The target is a cysteine-rich small domain-containing protein from Methanopyri.

Target sequence: MIPLAEKHFRKLDEENVTEPVGPNEDCDYYPCHYEGQDCTWCFCPLYPCEDESLGEWVKTREGEVWGCADCTMVHDERVAAFLLKRLREIGDGSVLEAVRRIEEDDELRRKLVEEAKRVWRSGQ

Starting minibinder sequence: GESEEERKRELIEKLRIDYLAMKKIAKKYPGGLHYAFKALADEMKELFEKGEIEKLSLKELEEVREEFLYVIGAVADKEVRREFLKELEELEQ

Here is the predicted structure of the unmutated complex.
């Protein structure tokens, strides 16, 4: 987990965020994907999901990295709410702890990606 | 193997070039960049413009490099990524 993402997840815990935060219009880069997007998960808690329906492997000068620039799944308010609830269950109340556990468990991560996709598709 | 100090100097120089390219890209795209790009740009501004980069451990420098790989590979769109790589090549010549 990169330090920028860790800082973001820690902030969600410290502020006790339990519902999607909605559009972050105070961010100079809003909207990153589309007008009205939810900004709870500016860093995806399932990264690297490695689901080729959501992203692709990107070749860099220093090797391959999982790329998800076009993925909008986690910016859907219902998906964001689902992930907030599910991660707090996994991490015993902590988003940061949940992300750490997901990082170490590929099977759990893939399962969560499939669950999130189902929530996403049900709202479309 | 390289000494730790040699590895730090090389990594700092690579990150300095990355930062310069990032600044040029930020001027080209004053909006529409991912939030992670802004977060990294703010961090690197602090590190390089206040001289804090010299105080980082090798582990901390590698973490900044990993953040860079995330921003460029994971979340930058294809056009932004292409322009960033182009700027890197020009700076390294």
């Amino acid at each position: 987990m990169i330090p920028l993402a860790e800082k973001h997840f820690r902030k969600l815990d410290e502020e006790n965020v339990t519902e999607p935060v909605g559009p972050n219009e105070d961010c100079d880069y809003y909207p990153c994907h589309y007008e009205g997007q939810d900004c709870t998960w500016c860093f995806c808690p399932l990264y690297p999901c490695e689901d080729e329906s959501l992203g692709e492997w990107v070749k860099t000068r220093e090797g391959e990295v999982w790329g998800c620039a076009d993925c909008t799944m986690v910016h859907d308010e219902r998906v964001a709410a689902f992930l907030l609830k599910r991660l707090r269950e996994i991490g015993d109340g902590s988003v940061l702890e949940a992300v750490r556990r997901i990082e170490e468990d590929d099977e759990l991560r893939r399962k969560l990606v499939e669950e999130a996709k189902r929530v996403w598709r049900s709202g479309q | 193997g390289e000494s730790e100090e040699e590895r730090k100097r090389e990594l700092i120089e690579k990150l300095r070039i990355d930062y310069l390219a990032m600044k040029k890209i930020a001027k080209k795209y004053p909006g529409g960049l991912h939030y992670a790009f802004k977060a990294l740009a703010d961090e690197m501004k602090e590190l390089f413009e206040k001289g804090e980069i010299e105080k980082l451990s090798l582990k901390e420098l590698e973490e900044v490099r990993e953040e860079f790989l995330y921003v460029i590979g994971a979340v930058a769109d294809k056009e932004v990524r292409r322009e960033f790589l182009k700027e890197l090549e020009e700076l390294e010549q």

All structures and binding changes here are computed predictions, not laboratory measurements.

When F to T at position 37, E to Y at position 43 and E to R at position 66 are introduced into the starting binder, predicted binding is greatly weakened. Position 37 has no steady target contact before or after, position 43 loses a faint touch on target L4, and position 66 still grazes target I2. Elsewhere, binder Y35 replaces L33 against target Y29. These shifts do not readily explain so large a loss, and the starting design remains the baseline.

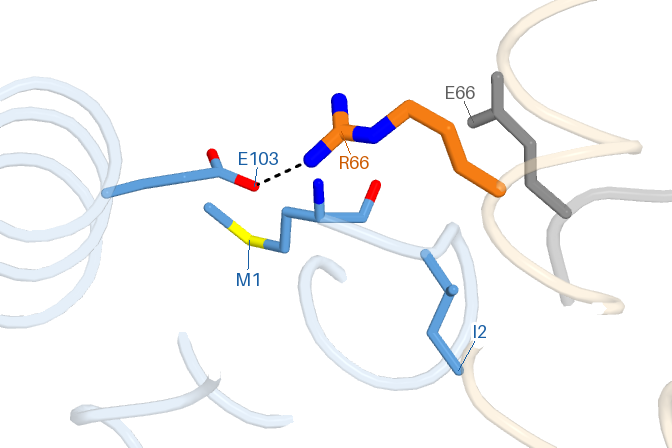
E to R at position 66 is shown with target M1 and I2, with the old side chain gray, the new one orange and target residues blue. These views use one predicted model apiece and draw its polar contacts as dashes; the text counts only contacts that most of the models share.

With E to I at position 67 and K to T at position 78 in place, modelled binding is weaker than for the baseline. Binder E67 lies against target I2, P3 and L4 and hydrogen-bonds to the L4 backbone. Isoleucine, whose side chain cannot make that bond, keeps only I2 and P3. Position 78 trades a salt bridge with target E56 for a hydrogen bond to target D70. Either change could be responsible, and neither is kept.

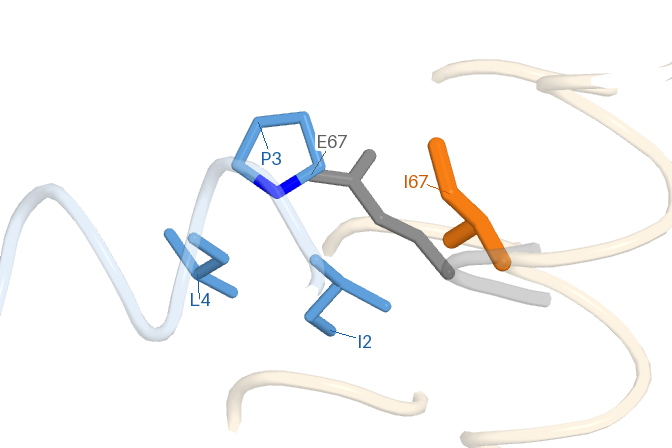
E to I at position 67 is shown with target I2, P3 and L4.

Consider A to L at position 41 and D to S at position 77, which together improve predicted binding. Binder L41 brushes target Y29, whereas alanine had no steady contact, and position 77 stays in light contact with target A69. Leucine may improve packing around its helix, or removing a negative charge near target D70 may help, but the effects cannot be separated. Both mutations enter the baseline.

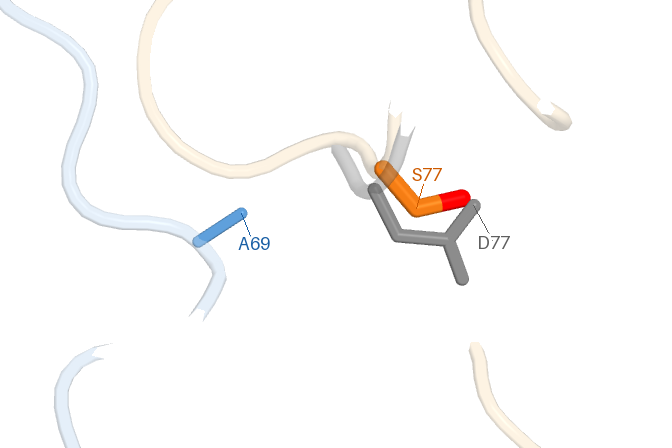
D to S at position 77 is shown with target A69.

For the mutant with E to K at position 62, R to K at position 65 and A to P at position 76, the computed result is near parity with the baseline. Binder position 62 makes no steady contact either way, and K65 preserves the salt bridge to target E62. Binder P76 settles against target C32, while nearby binder A74 loses its packing on target Y47 and its backbone hydrogen bond to target C68. Gains and losses may cancel, and the baseline is unchanged.

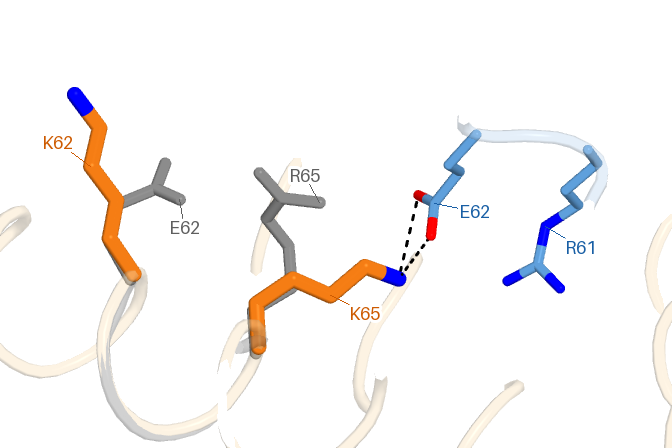
R to K at position 65 and E to K at position 62 are shown with target R61 and E62.

With E to Y at position 67, the binder is predicted to hold the target far less tightly. Tyrosine retains contact with target I2 but gives up P3, L4 and the hydrogen bond to the L4 backbone. Binder E63 also leaves target P3. This single mutation suggests that glutamate suits the site, probably because backbone NH groups near the start of a helix are free to bond with a carboxylate. The baseline keeps E67.

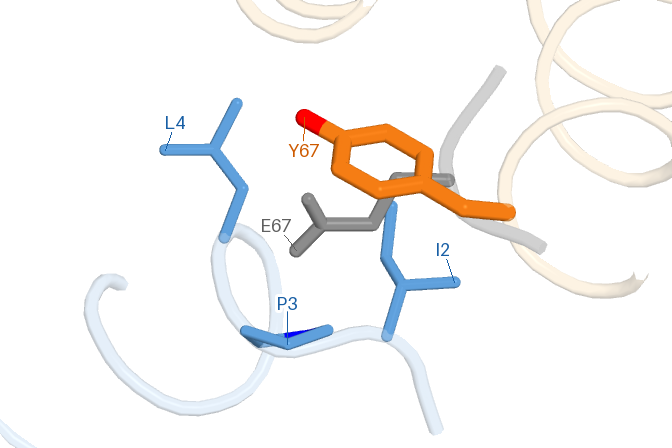
E to Y at position 67 is shown with target I2, P3 and L4.

The calculation for H to A at position 34 together with E to Y at position 67 gives much weaker binding. Binder Y67 again rests only on target I2. Position 34 exchanges a hydrogen bond to the backbone of target C42 for a faint touch on target Y29, and binder Y35 and A36 come away from target F43. Since the tyrosine alone causes a large loss, this discarded mutant says little about the alanine.

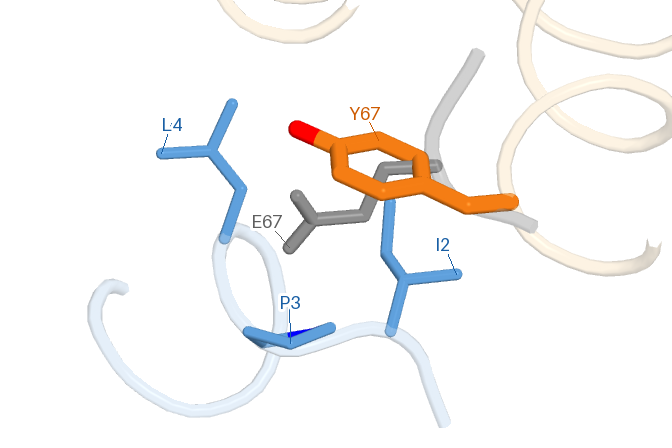
E to Y at position 67 is shown in this mutant beside target I2, P3 and L4.

When H to S at position 34 is introduced into the baseline, predicted binding improves. Histidine's hydrogen bond to the backbone of target C42 disappears, and serine only skims target Y29 and C32. The contacts alone do not explain the gain, although a small polar residue may let this binder loop sit more comfortably. A hydrogen bond, it seems, is not always worth preserving. S34 joins the baseline.

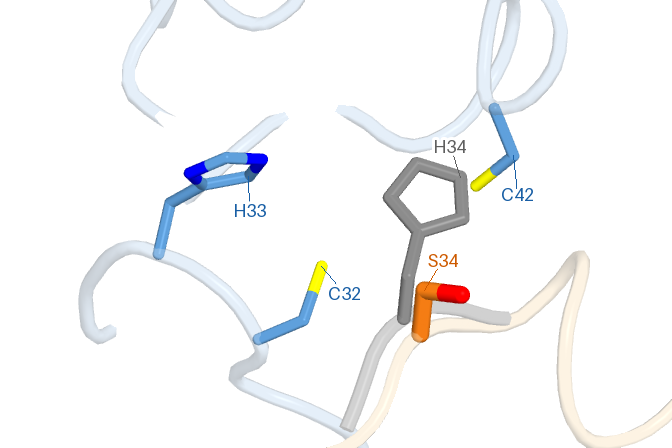
H to S at position 34 is shown with target C32, H33 and C42.

With S to Q at position 34 and Y to E at position 70 in place, computed binding is far weaker than for the baseline. Binder Q34 gains packing on target C32 and a hydrogen bond to the backbone of target A69. Binder Y70 spans target I2, F43 and Y47, and glutamate loses F43. Placing a charge on this hydrophobic patch is a plausible cause, though the glutamine may contribute. Both mutations are dropped.

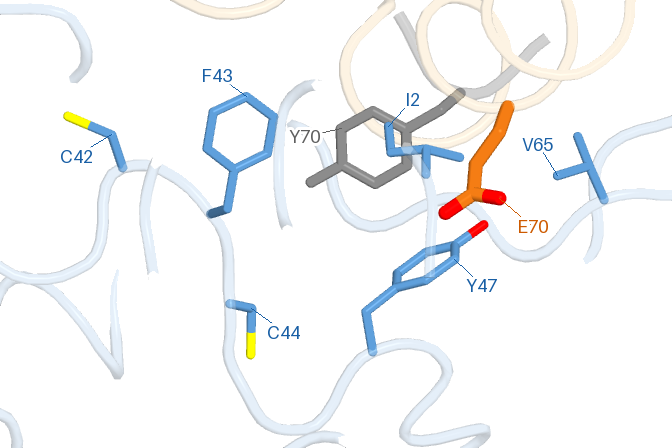
Y to E at position 70 is shown with target residues including I2, F43 and Y47.

Consider G to V at position 31, A to M at position 36 and S to I at position 77, which sharply worsen predicted binding. In the baseline, binder A36 sits against target F43, while G31 and S77 lightly touch target Y29 and A69, respectively. The mutant cannot be placed reliably on the target, so its contacts are unknown. Each new residue is bulkier, making crowding a possibility, and the baseline stands.

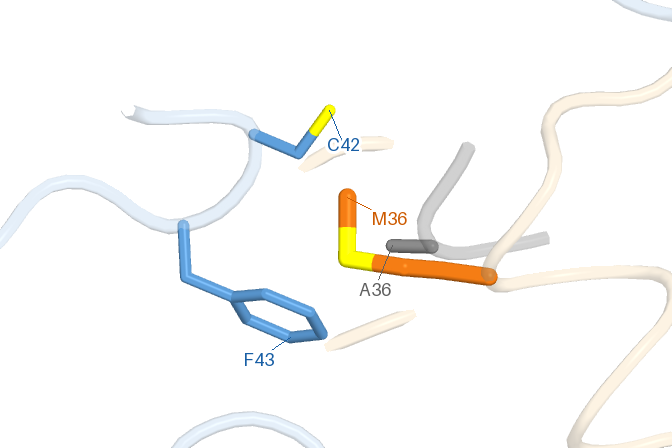
A to M at position 36 is shown with target C42 and F43.

For Y to T at position 35 with E to Q at position 66, the predicted result is a loss of binding relative to the baseline. The ring of binder Y35 lies against target C27, C42 and F43, whereas the shorter threonine only grazes that region and misses F43. Position 66 remains in marginal contact with target I2. Lost aromatic packing is the likelier explanation, and neither mutation is retained.

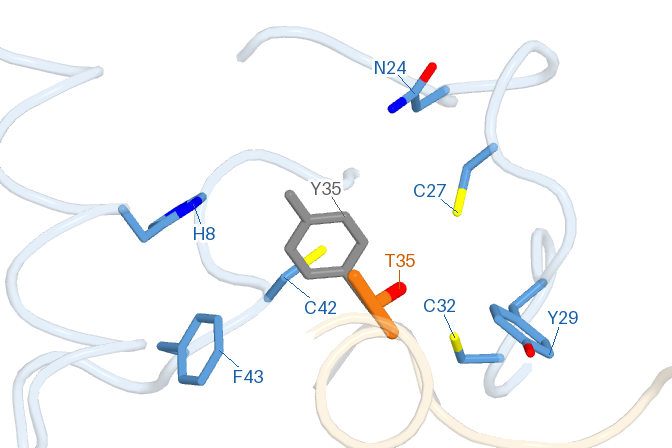
Y to T at position 35 is shown with target residues including C27, Y29, C32, C42 and F43.

With E to K at position 43, R to K at position 65 and A to P at position 76, the binder is expected to bind more tightly. Binder K43 rests on target L4, which glutamate hardly reached, and K65 adds packing to its salt bridge with target E62. Position 76 goes from grazing target A69 to lying against target C32 and H33. The backbone hydrogen bond with target C68 passes from binder A74 to G73, and binder K78 gains a salt bridge to target D70.

Binder K65 and P76 gave no net gain earlier, which hints at a role for K43. However, that mutant also carried K62 and lacked S34, so the comparison isolates nothing. All three mutations enter the baseline.

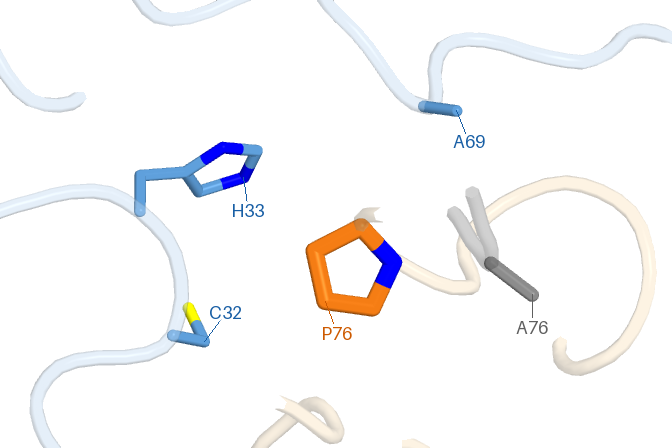
A to P at position 76 is shown with target C32, H33 and A69, with the old binder laid onto the new pose.

The calculation for V to A at position 75 and E to Q at position 92 gives essentially unaltered binding. Position 75 makes only glancing contacts around target A69 with either side chain. Binder Q92 still lies against target R61 but cannot form glutamate's salt bridge, and binder K78 loses its bridge to target E56. These charge pairs may contribute little, or their loss may be offset. The baseline stays as it is.

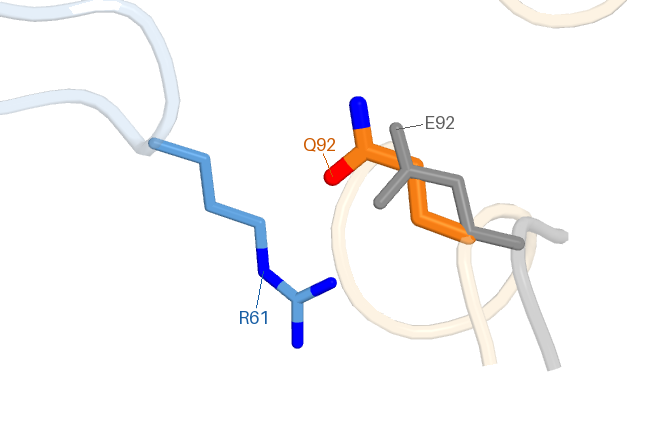
E to Q at position 92 is shown with target R61.

When F to L at position 37 and L to A at position 85 are introduced, modelled binding is greatly weakened. Binder L37 maintains the contact that phenylalanine makes with target Y29, but A85 no longer reaches target T60. Binder P76 also parts from target C32 and H33. Shrinking these hydrophobic residues may disturb the binder's own packing as well as the interface. Neither mutation is carried forward.

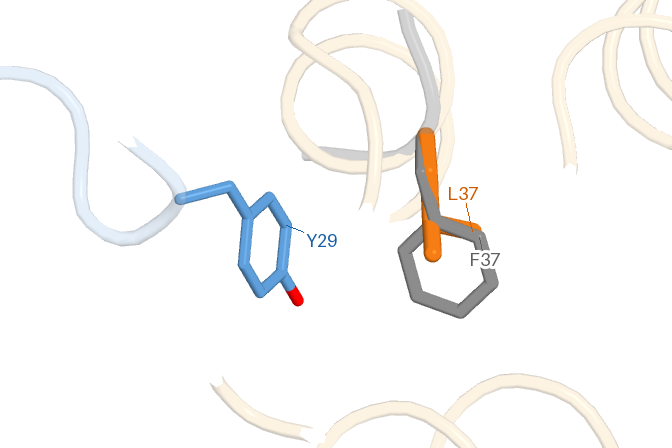
F to L at position 37 is shown with target Y29.

With K to I at position 14 and E to Q at position 67 in place, predicted binding is far weaker than for the baseline. Position 14 only brushes target E62 in either form. Binder Q67 keeps target I2 and P3 but loses both packing and hydrogen bonding at L4. Glutamine is nearly the same shape as glutamate, so the charge probably matters, although the isoleucine may share the blame. The mutant is set aside.

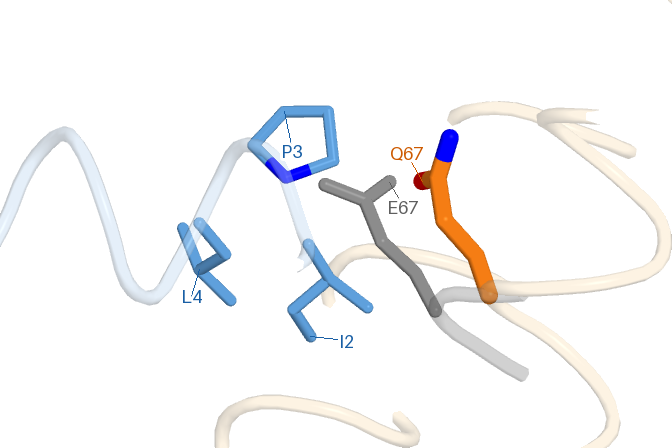
E to Q at position 67 is shown with target I2, P3 and L4.

Consider L to A at position 33, which worsens computed binding. Both side chains rest against target Y29, and no other contact changes. The likely difference is one of extent, since a methyl group covers less of an aromatic ring than leucine does. L33 stays in the baseline.

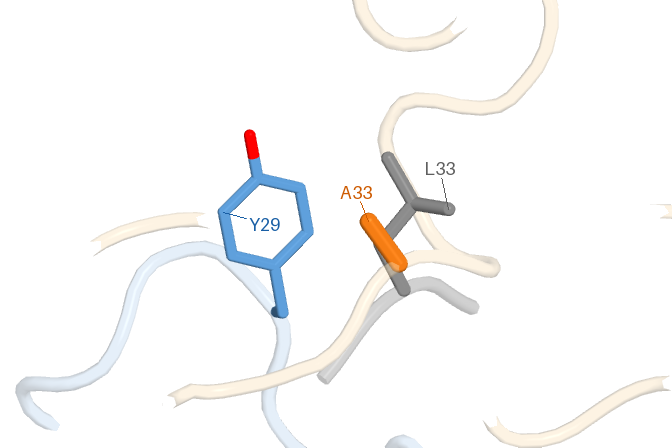
L to A at position 33 is shown with target Y29.

For E to R at position 67, L to F at position 69 and R to A at position 81, the predicted result is a large loss of binding. Binder R67 reverses the charge and keeps only target I2. Binder F69 adds target E62 to its contact with target V65, while A81 forfeits a salt bridge with target E56 and packing on target V58. The loss agrees with the other position 67 mutants, but positions 69 and 81 may contribute. The baseline is retained.

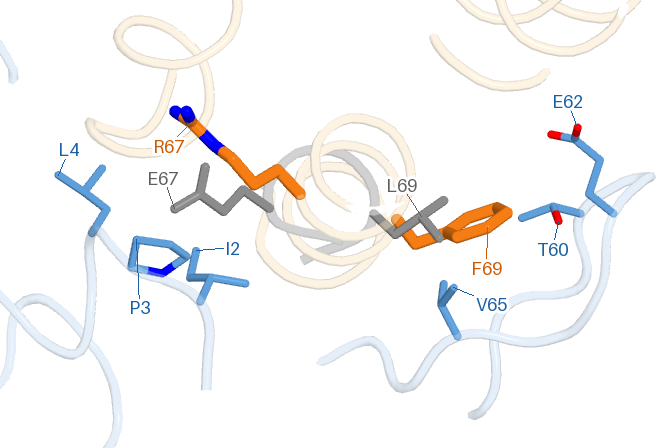
E to R at position 67 and L to F at position 69 are shown with target I2, P3, L4, T60, E62 and V65.

The best design therefore carries S34, L41, K43, K65, P76 and S77. Its interface is modelled with confidence, and its predicted binding is far better than that of the starting binder.

Final sequence: GESEEERKRELIEKLRIDYLAMKKIAKKYPGGLSYAFKALLDKMKELFEKGEIEKLSLKELEEVKEEFLYVIGAVPSKEVRREFLKELEELEQ

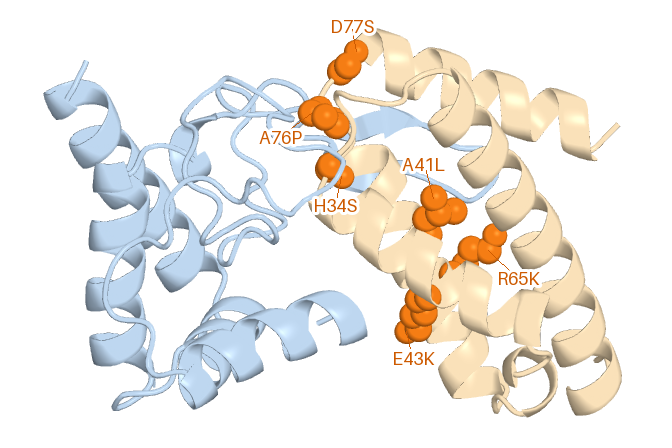
The final complex is shown with the target pale blue, the binder pale orange and side chains that differ from the start as orange spheres.

The predictions most clearly favor glutamate at binder position 67, bonded to the backbone of target L4. Every mutant replacing it fares worse. They also favor leucine at 33 against target Y29 and a small serine over histidine at 34. Combined mutations suggest keeping aromatic rings at 35 and 70 around target F43, large hydrophobic residues at 37 and 85, and arginine at 81 near target E56 and V58.

Lysines at 43 and 65 with proline at 76 are favored as a group, as are leucine at 41 and serine at 77, while the salt bridge from position 92 appears dispensable. The changes to avoid, by these predictions, are removing the carboxylate at 67, putting a negative charge at 70, trimming the large nonpolar side chains, and adding bulk at 31, 36 and 77 together.